Reading an antibody's substitutions against the toxin RelE

The surface to be covered is a patch of strands flanked by a helix. Strand residues S39 to T41, N45, V49, R59, I61 and T73 to A77 form its floor, the loop residues K42 and Y43 stand at one edge, and H8 and K12 rise from the helix at another. It is positively charged in places (K12, K42, R59) and greasy in others (V49, I61, I72). It belongs to RelE from a Patescibacteria group bacterium, one of a family of toxins best known for cutting messenger RNA during translation.

The binder is an antibody Fv. H: and L: mark residues of its heavy and light chains, numbered sequentially along each chain; residues without a prefix are the target's. Every structure and outcome here comes from computation, not from an experiment.

Target sequence: MKVILTKHAEEKLKRKDIKKFKITKRKLRKFLENPRSRSKTKYGNFAVVDQIDQEHDVRIIYDIIEVGIKVITFHIARKQRYK

Starting binder: VH: QVQLVQSGAEVKKPGSSVKVSCKASGGDFDEYAIGWVRQAPGQGLEWVGSVVPILDKINYARKFQGRVTITADKSSNIAYMELTSLRFEDTAVYYCARTPAFPGYDEPGFYTEEDYVWGQGTTVTVSS VL: QSALTQPPSASGSPGQSVTISCTGTYNDIGRYNSVSWYQQHAGKVPKLMIFEVSKRPSGVPDRFSGSKSGNTASLTVSGLQAEDEADYYCSSDKFGSGDMVFGGGTKLTVL

In the starting model, H:E31 pairs with K12, H:E107 with R59 and L:D93 with K42, while H:F102 and H:F110 lie against the strands. Each step below is compared with the running best, which at first is this starting design.

1. H:D30 sits in CDR-H1 and only grazes H8. What does the substitution H:D30E do? It is predicted to boost binding, and it becomes the running best. H:E30 now rests against H8. Glutamate keeps the negative charge on a longer side chain, which probably helps it reach the helix. A few contacts elsewhere are lost, such as H:F102 against Y43.

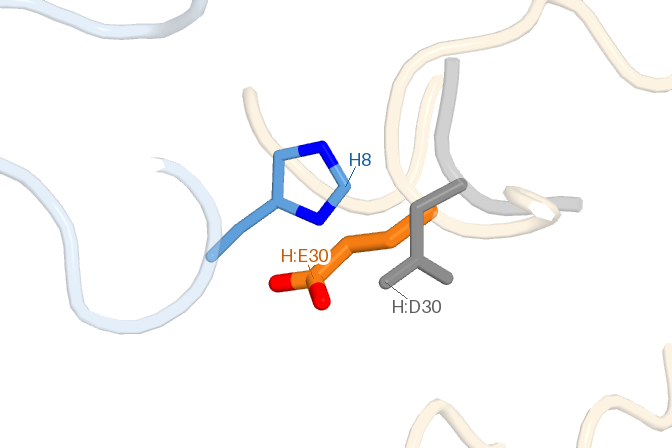
Close-up of H:D30E beside H8 of the target, with the old side chain gray, the new one orange and the target's residue blue. Each close-up shows one of several predicted models, with close polar atoms joined by dashes; the description keeps to bonds found in a majority of the models.

2. Suppose H:I54D in CDR-H2 is paired with H:F110W in CDR-H3. Does the larger ring or the new acid change the result? Together they are computed to be unfavorable, and the running best stays. H:I54 lay against H8 and I72; H:D54 instead touches T73 and hydrogen-bonds to H75. H:W110 keeps all of the phenylalanine's contacts and adds R81. A likely cost is the charge placed where a greasy side chain met I72, but the pair is not separated.

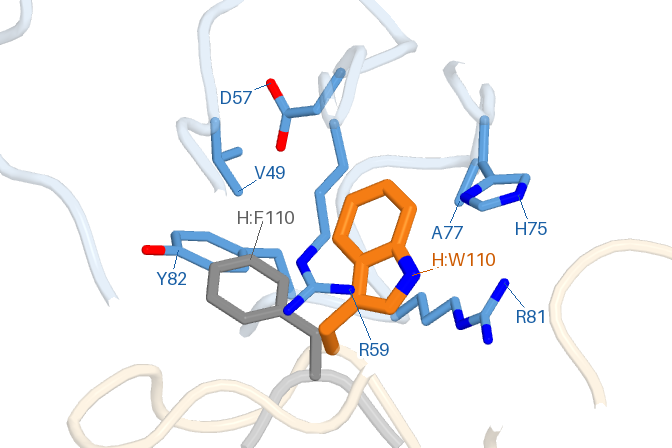
Close-up of H:F110W, with V49, D57, R59, H75, A77, R81 and Y82 of the target.

3. H:A101 is a small residue at the base of CDR-H3, close to K42 and Y43. How does H:A101V fare alongside L:F95P in CDR-L3? The pair is computed to be strongly unfavorable and is not kept. L:P95 gains contact with Y43, yet H:V52, H:L55 and H:K57 all lose theirs. The added bulk of valine may disturb this edge, though the proline could share the blame.

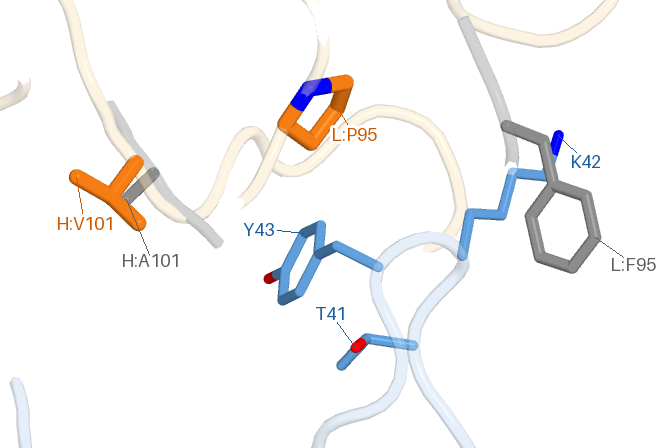
Close-up of H:A101V and L:F95P, with T41, K42 and Y43 of the target.

4. What if the same alanine becomes a large aromatic, H:A101Y, with nothing else changed? This scores far below the running best, which stands. H:Y101 does lie against Y43, where alanine only grazed it. As the substitution is alone, the predicted loss belongs to it, and the likeliest reason is size: a bulky ring where a small residue fitted.

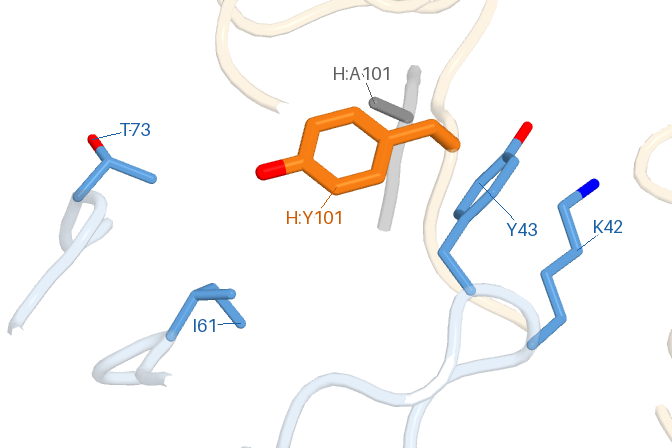
Close-up of H:A101Y, with K42, Y43, I61 and T73 of the target.

5. H:D28 in CDR-H1 pairs with R15, and H:K57 in CDR-H2 rests against Y43. Do H:D28Q and H:K57Y together matter? They are predicted to leave binding about level, so the running best is unchanged. H:Q28 has no charge to offer R15 and that salt bridge goes, while H:Y57 still covers Y43. Small gains elsewhere, such as H:F102 touching Y43, may offset the loss.

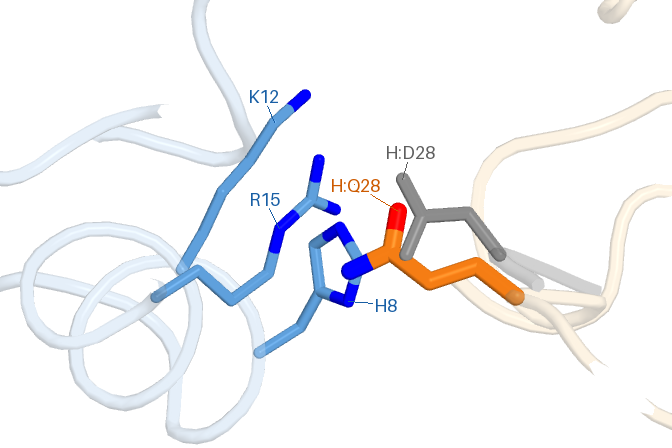
Close-up of H:D28Q, with H8, K12 and R15 of the target.

6. H:L55, in CDR-H2, lies against Y43. Would a longer, more flexible greasy side chain, H:L55M, serve as well? It scores below the running best and is dropped. H:M55 holds Y43 and also reaches N45, and contacts elsewhere increase too. The contacts do not explain the result.

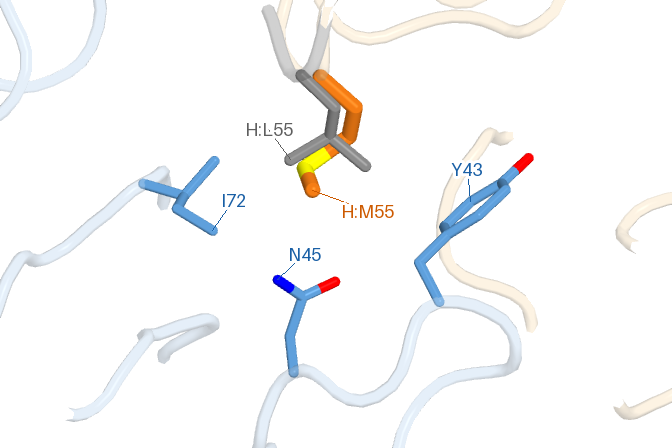
Close-up of H:L55M, with Y43, N45 and I72 of the target.

7. What about an aromatic at that position, H:L55F, joined by H:K57R? The pair is computed to be far less favorable than the running best, which remains. H:F55 touches Y43 and N45, as methionine did, and H:R57 stays against Y43. The rigid ring may fit less well than leucine, but the contact list shows no clear fault and the two changes came together.

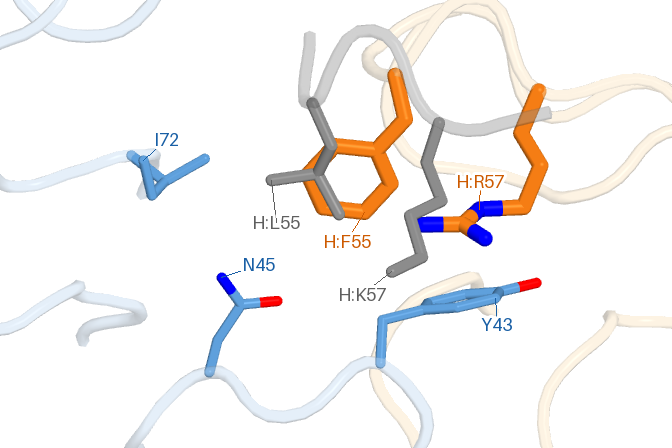
Close-up of H:L55F and H:K57R, with Y43, N45 and I72 of the target.

8. H:P108 in CDR-H3 has no steady contact, whereas L:Y32 in CDR-L1 lies against K42 and its side chain hydrogen-bonds to the backbone of T41. What follows from H:P108S with L:Y32R? Binding is predicted to stay about even, and neither is carried forward. H:S108 gains a hydrogen bond to Q80, while L:R32 only skims K42. Arginine and lysine share a positive charge, which may explain the weaker light-chain contact.

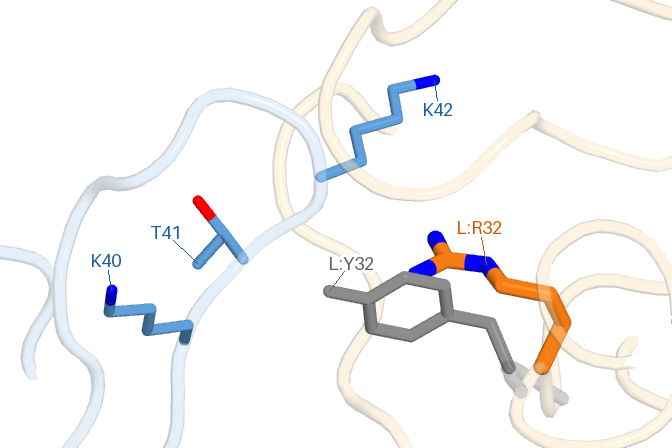
Close-up of L:Y32R, with K40, T41 and K42 of the target.

9. H:F102, in the middle of CDR-H3, lies against T41, N45, I61 and T73, and its backbone hydrogen-bonds to R59. Can a charged chain, H:F102K, take its place? It is computed to be strongly unfavorable, and the running best stands. The model gives no position for H:K102 that can be trusted. Lysine lacks the aromatic ring and carries a charge, a poor match for a place beside I61.

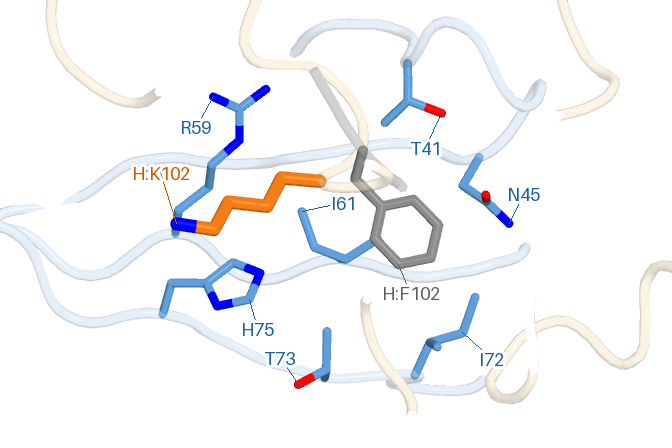
Close-up of H:F102K, with T41, N45, R59, I61, I72, T73 and H75 of the target.

10. Back at H8, is the acid itself important, or would a ring do? H:E30Y is predicted to make no real difference, so glutamate stays. H:Y30 rests against H8 just as glutamate did. The salt bridge from H:D28 to R15 disappears, while H:Y105 gains contact with S39. An aromatic ring can plausibly cover a histidine as well as glutamate does.

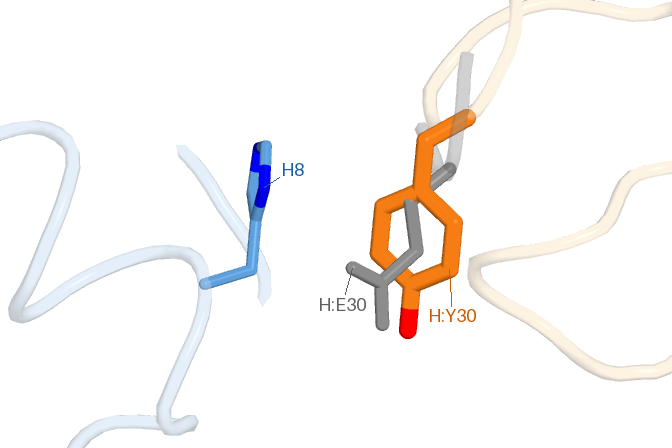
Close-up of H:E30Y, with H8 of the target.

11. If H:F102 stays aromatic but grows, as H:F102W, and H:L55 shrinks to H:L55V, how does the design score? It scores below the running best, and both are set aside. H:W102 touches T41, Y43, I61, T73 and H75 and hydrogen-bonds to N45. H:V55 leaves Y43 for I72, and H:P103 and L:D93 lose their packing against K42. Valine's shorter side chain may explain the lost Y43 contact, but the step cannot say which substitution costs more.

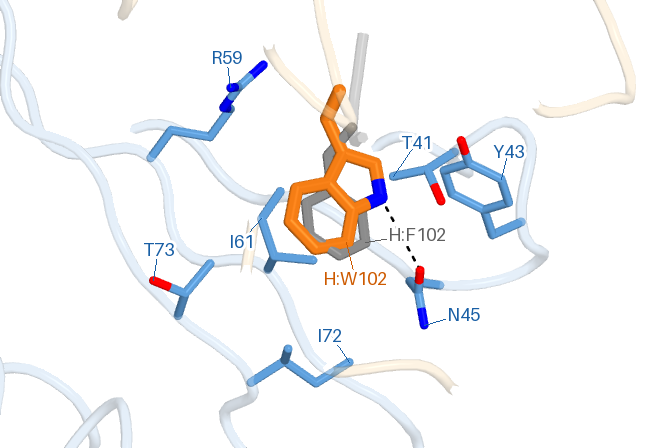
Close-up of H:F102W, with T41, Y43, N45, R59, I61, I72 and T73 of the target.

12. H:P103 leans on K42, and H:E107 pairs with R59 and hydrogen-bonds to S39. What do H:P103S and H:E107D do together? They are predicted to boost binding, and both enter the running best. H:S103 forms a backbone-to-backbone hydrogen bond with K42, and H:D107 keeps the salt bridge with R59, though the bond to S39 goes. Proline restricts backbone hydrogen bonding, so its removal may help; the gain still belongs to the pair.

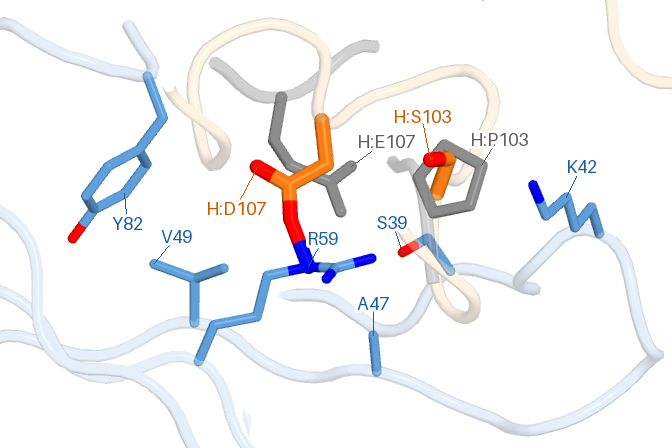
Close-up of H:P103S and H:E107D, with S39, K42, A47, V49, R59 and Y82 of the target.

13. Can the same loop be changed further, with H:S103N and H:Y105E? This pair scores above the running best and replaces it. H:N103 keeps the backbone bond to K42 and adds a side-chain hydrogen bond and packing. H:E105 forms a backbone-to-backbone bond with K40, which H:Y105 only brushed, and H:D106 takes over the salt bridge to R59 from H:D107. A negative charge near K40 and K42 is a plausible help.

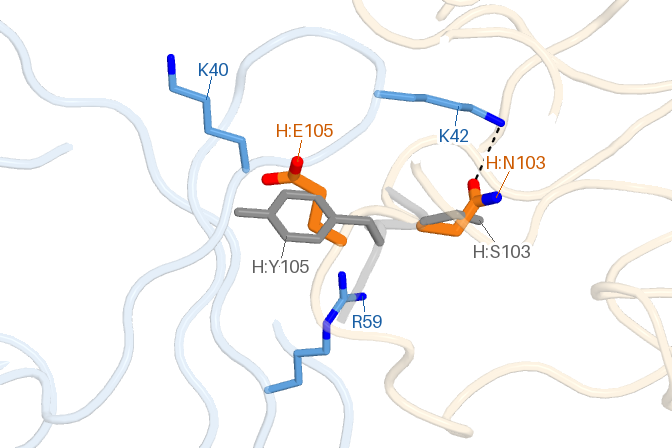
Close-up of H:S103N and H:Y105E, with K40, K42 and R59 of the target.

14. How much rests on that asparagine? H:N103S, tried with H:K57R, is computed to be about as favorable as the running best, which is kept. H:S103 retains the backbone bond to K42 but loses the side-chain one, while H:R57 gains a side-chain bond to the backbone of Y43. The polar gain at one position may balance the loss at the other.

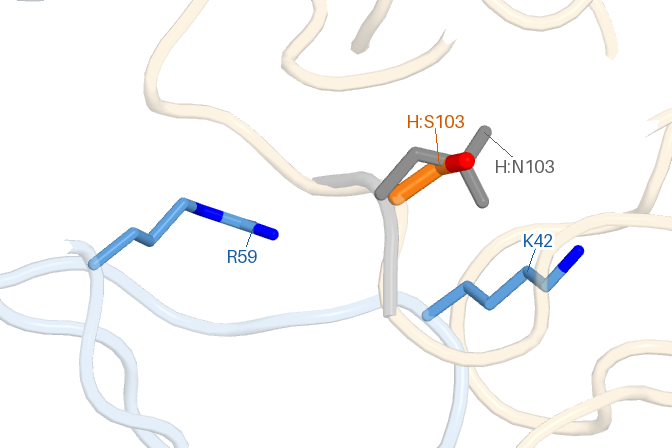
Close-up of H:N103S, with K42 and R59 of the target.

15. H:G104 skims several strand residues, and H:P108 now rests against R59. Do H:G104N and H:P108D add anything? Together they are predicted to diminish binding, and neither is kept. H:N104 hydrogen-bonds to S39 and H:D108 pairs with R59, but H:D106 loses its own salt bridge there and H:N103 its packing on K42. The new acid may simply replace one charge pair with another.

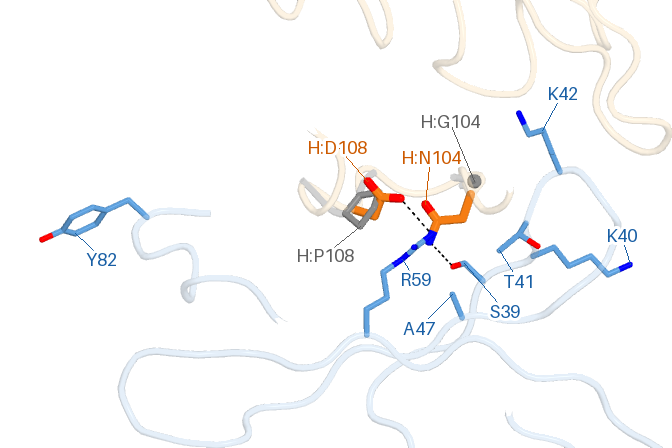
Close-up of H:G104N and H:P108D, with S39, K40, T41, K42, A47, R59 and Y82 of the target.

16. What of a gentler change to the central ring, H:F102Y, with L:S97R in CDR-L3? The pair is computed to be unfavorable, and the running best stands. H:Y102 keeps I61, T73 and the backbone bond to R59 but loses N45. L:R97, like the serine before it, only grazes K42 and Y43. Its positive charge near K42 is a possible cost, though the pair leaves this open.

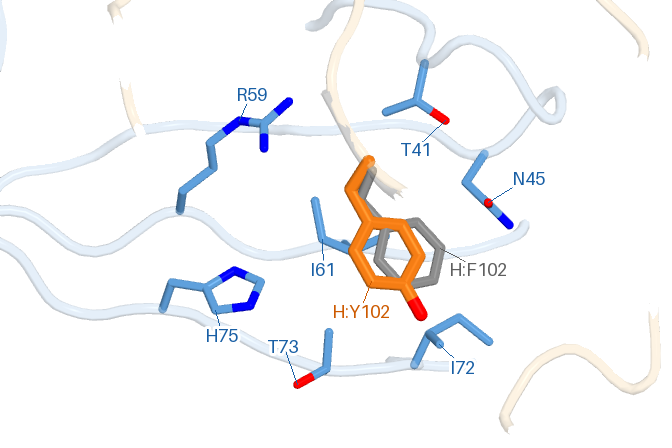
Close-up of H:F102Y, with T41, N45, R59, I61, I72, T73 and H75 of the target.

The overall best is the design from step 13, carrying H:D30E, H:P103N, H:Y105E and H:E107D. It is predicted to bind far better than the start.

Final binder: VH: QVQLVQSGAEVKKPGSSVKVSCKASGGDFEEYAIGWVRQAPGQGLEWVGSVVPILDKINYARKFQGRVTITADKSSNIAYMELTSLRFEDTAVYYCARTPAFNGEDDPGFYTEEDYVWGQGTTVTVSS VL: QSALTQPPSASGSPGQSVTISCTGTYNDIGRYNSVSWYQQHAGKVPKLMIFEVSKRPSGVPDRFSGSKSGNTASLTVSGLQAEDEADYYCSSDKFGSGDMVFGGGTKLTVL

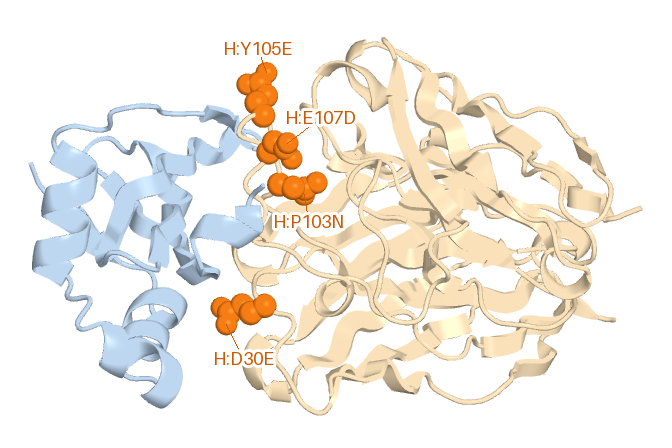
The whole final complex, with the target pale blue, the binder pale orange and the side chains that differ from the start shown as orange spheres.

What, then, does this target want from a binder? The predictions favor a central aromatic at H:102, against I61 and T73: lysine alone is far worse, and tryptophan and tyrosine each fall short in pairs. H:F110 covers the strands from V49 to A77, and its one replacement, also in a pair, did not help. Beside Y43, keep H:101 small and H:55 leucine; H:57 looks more tolerant, though it was never tested alone.

Toward the positive charges, the predictions favor acids: H:E31 for K12, H:D106 for R59 and L:D93 for K42, none of them varied here. At H:103, serine or asparagine, bonding to K42 through the backbone, appears to suit better than proline, though always alongside other changes. At H:30, glutamate improves on aspartate, and tyrosine does about as well. Avoid bulk at H:101 and charge at H:102, and do not count on a new contact to mean a better design: several steps gained contacts and still scored lower.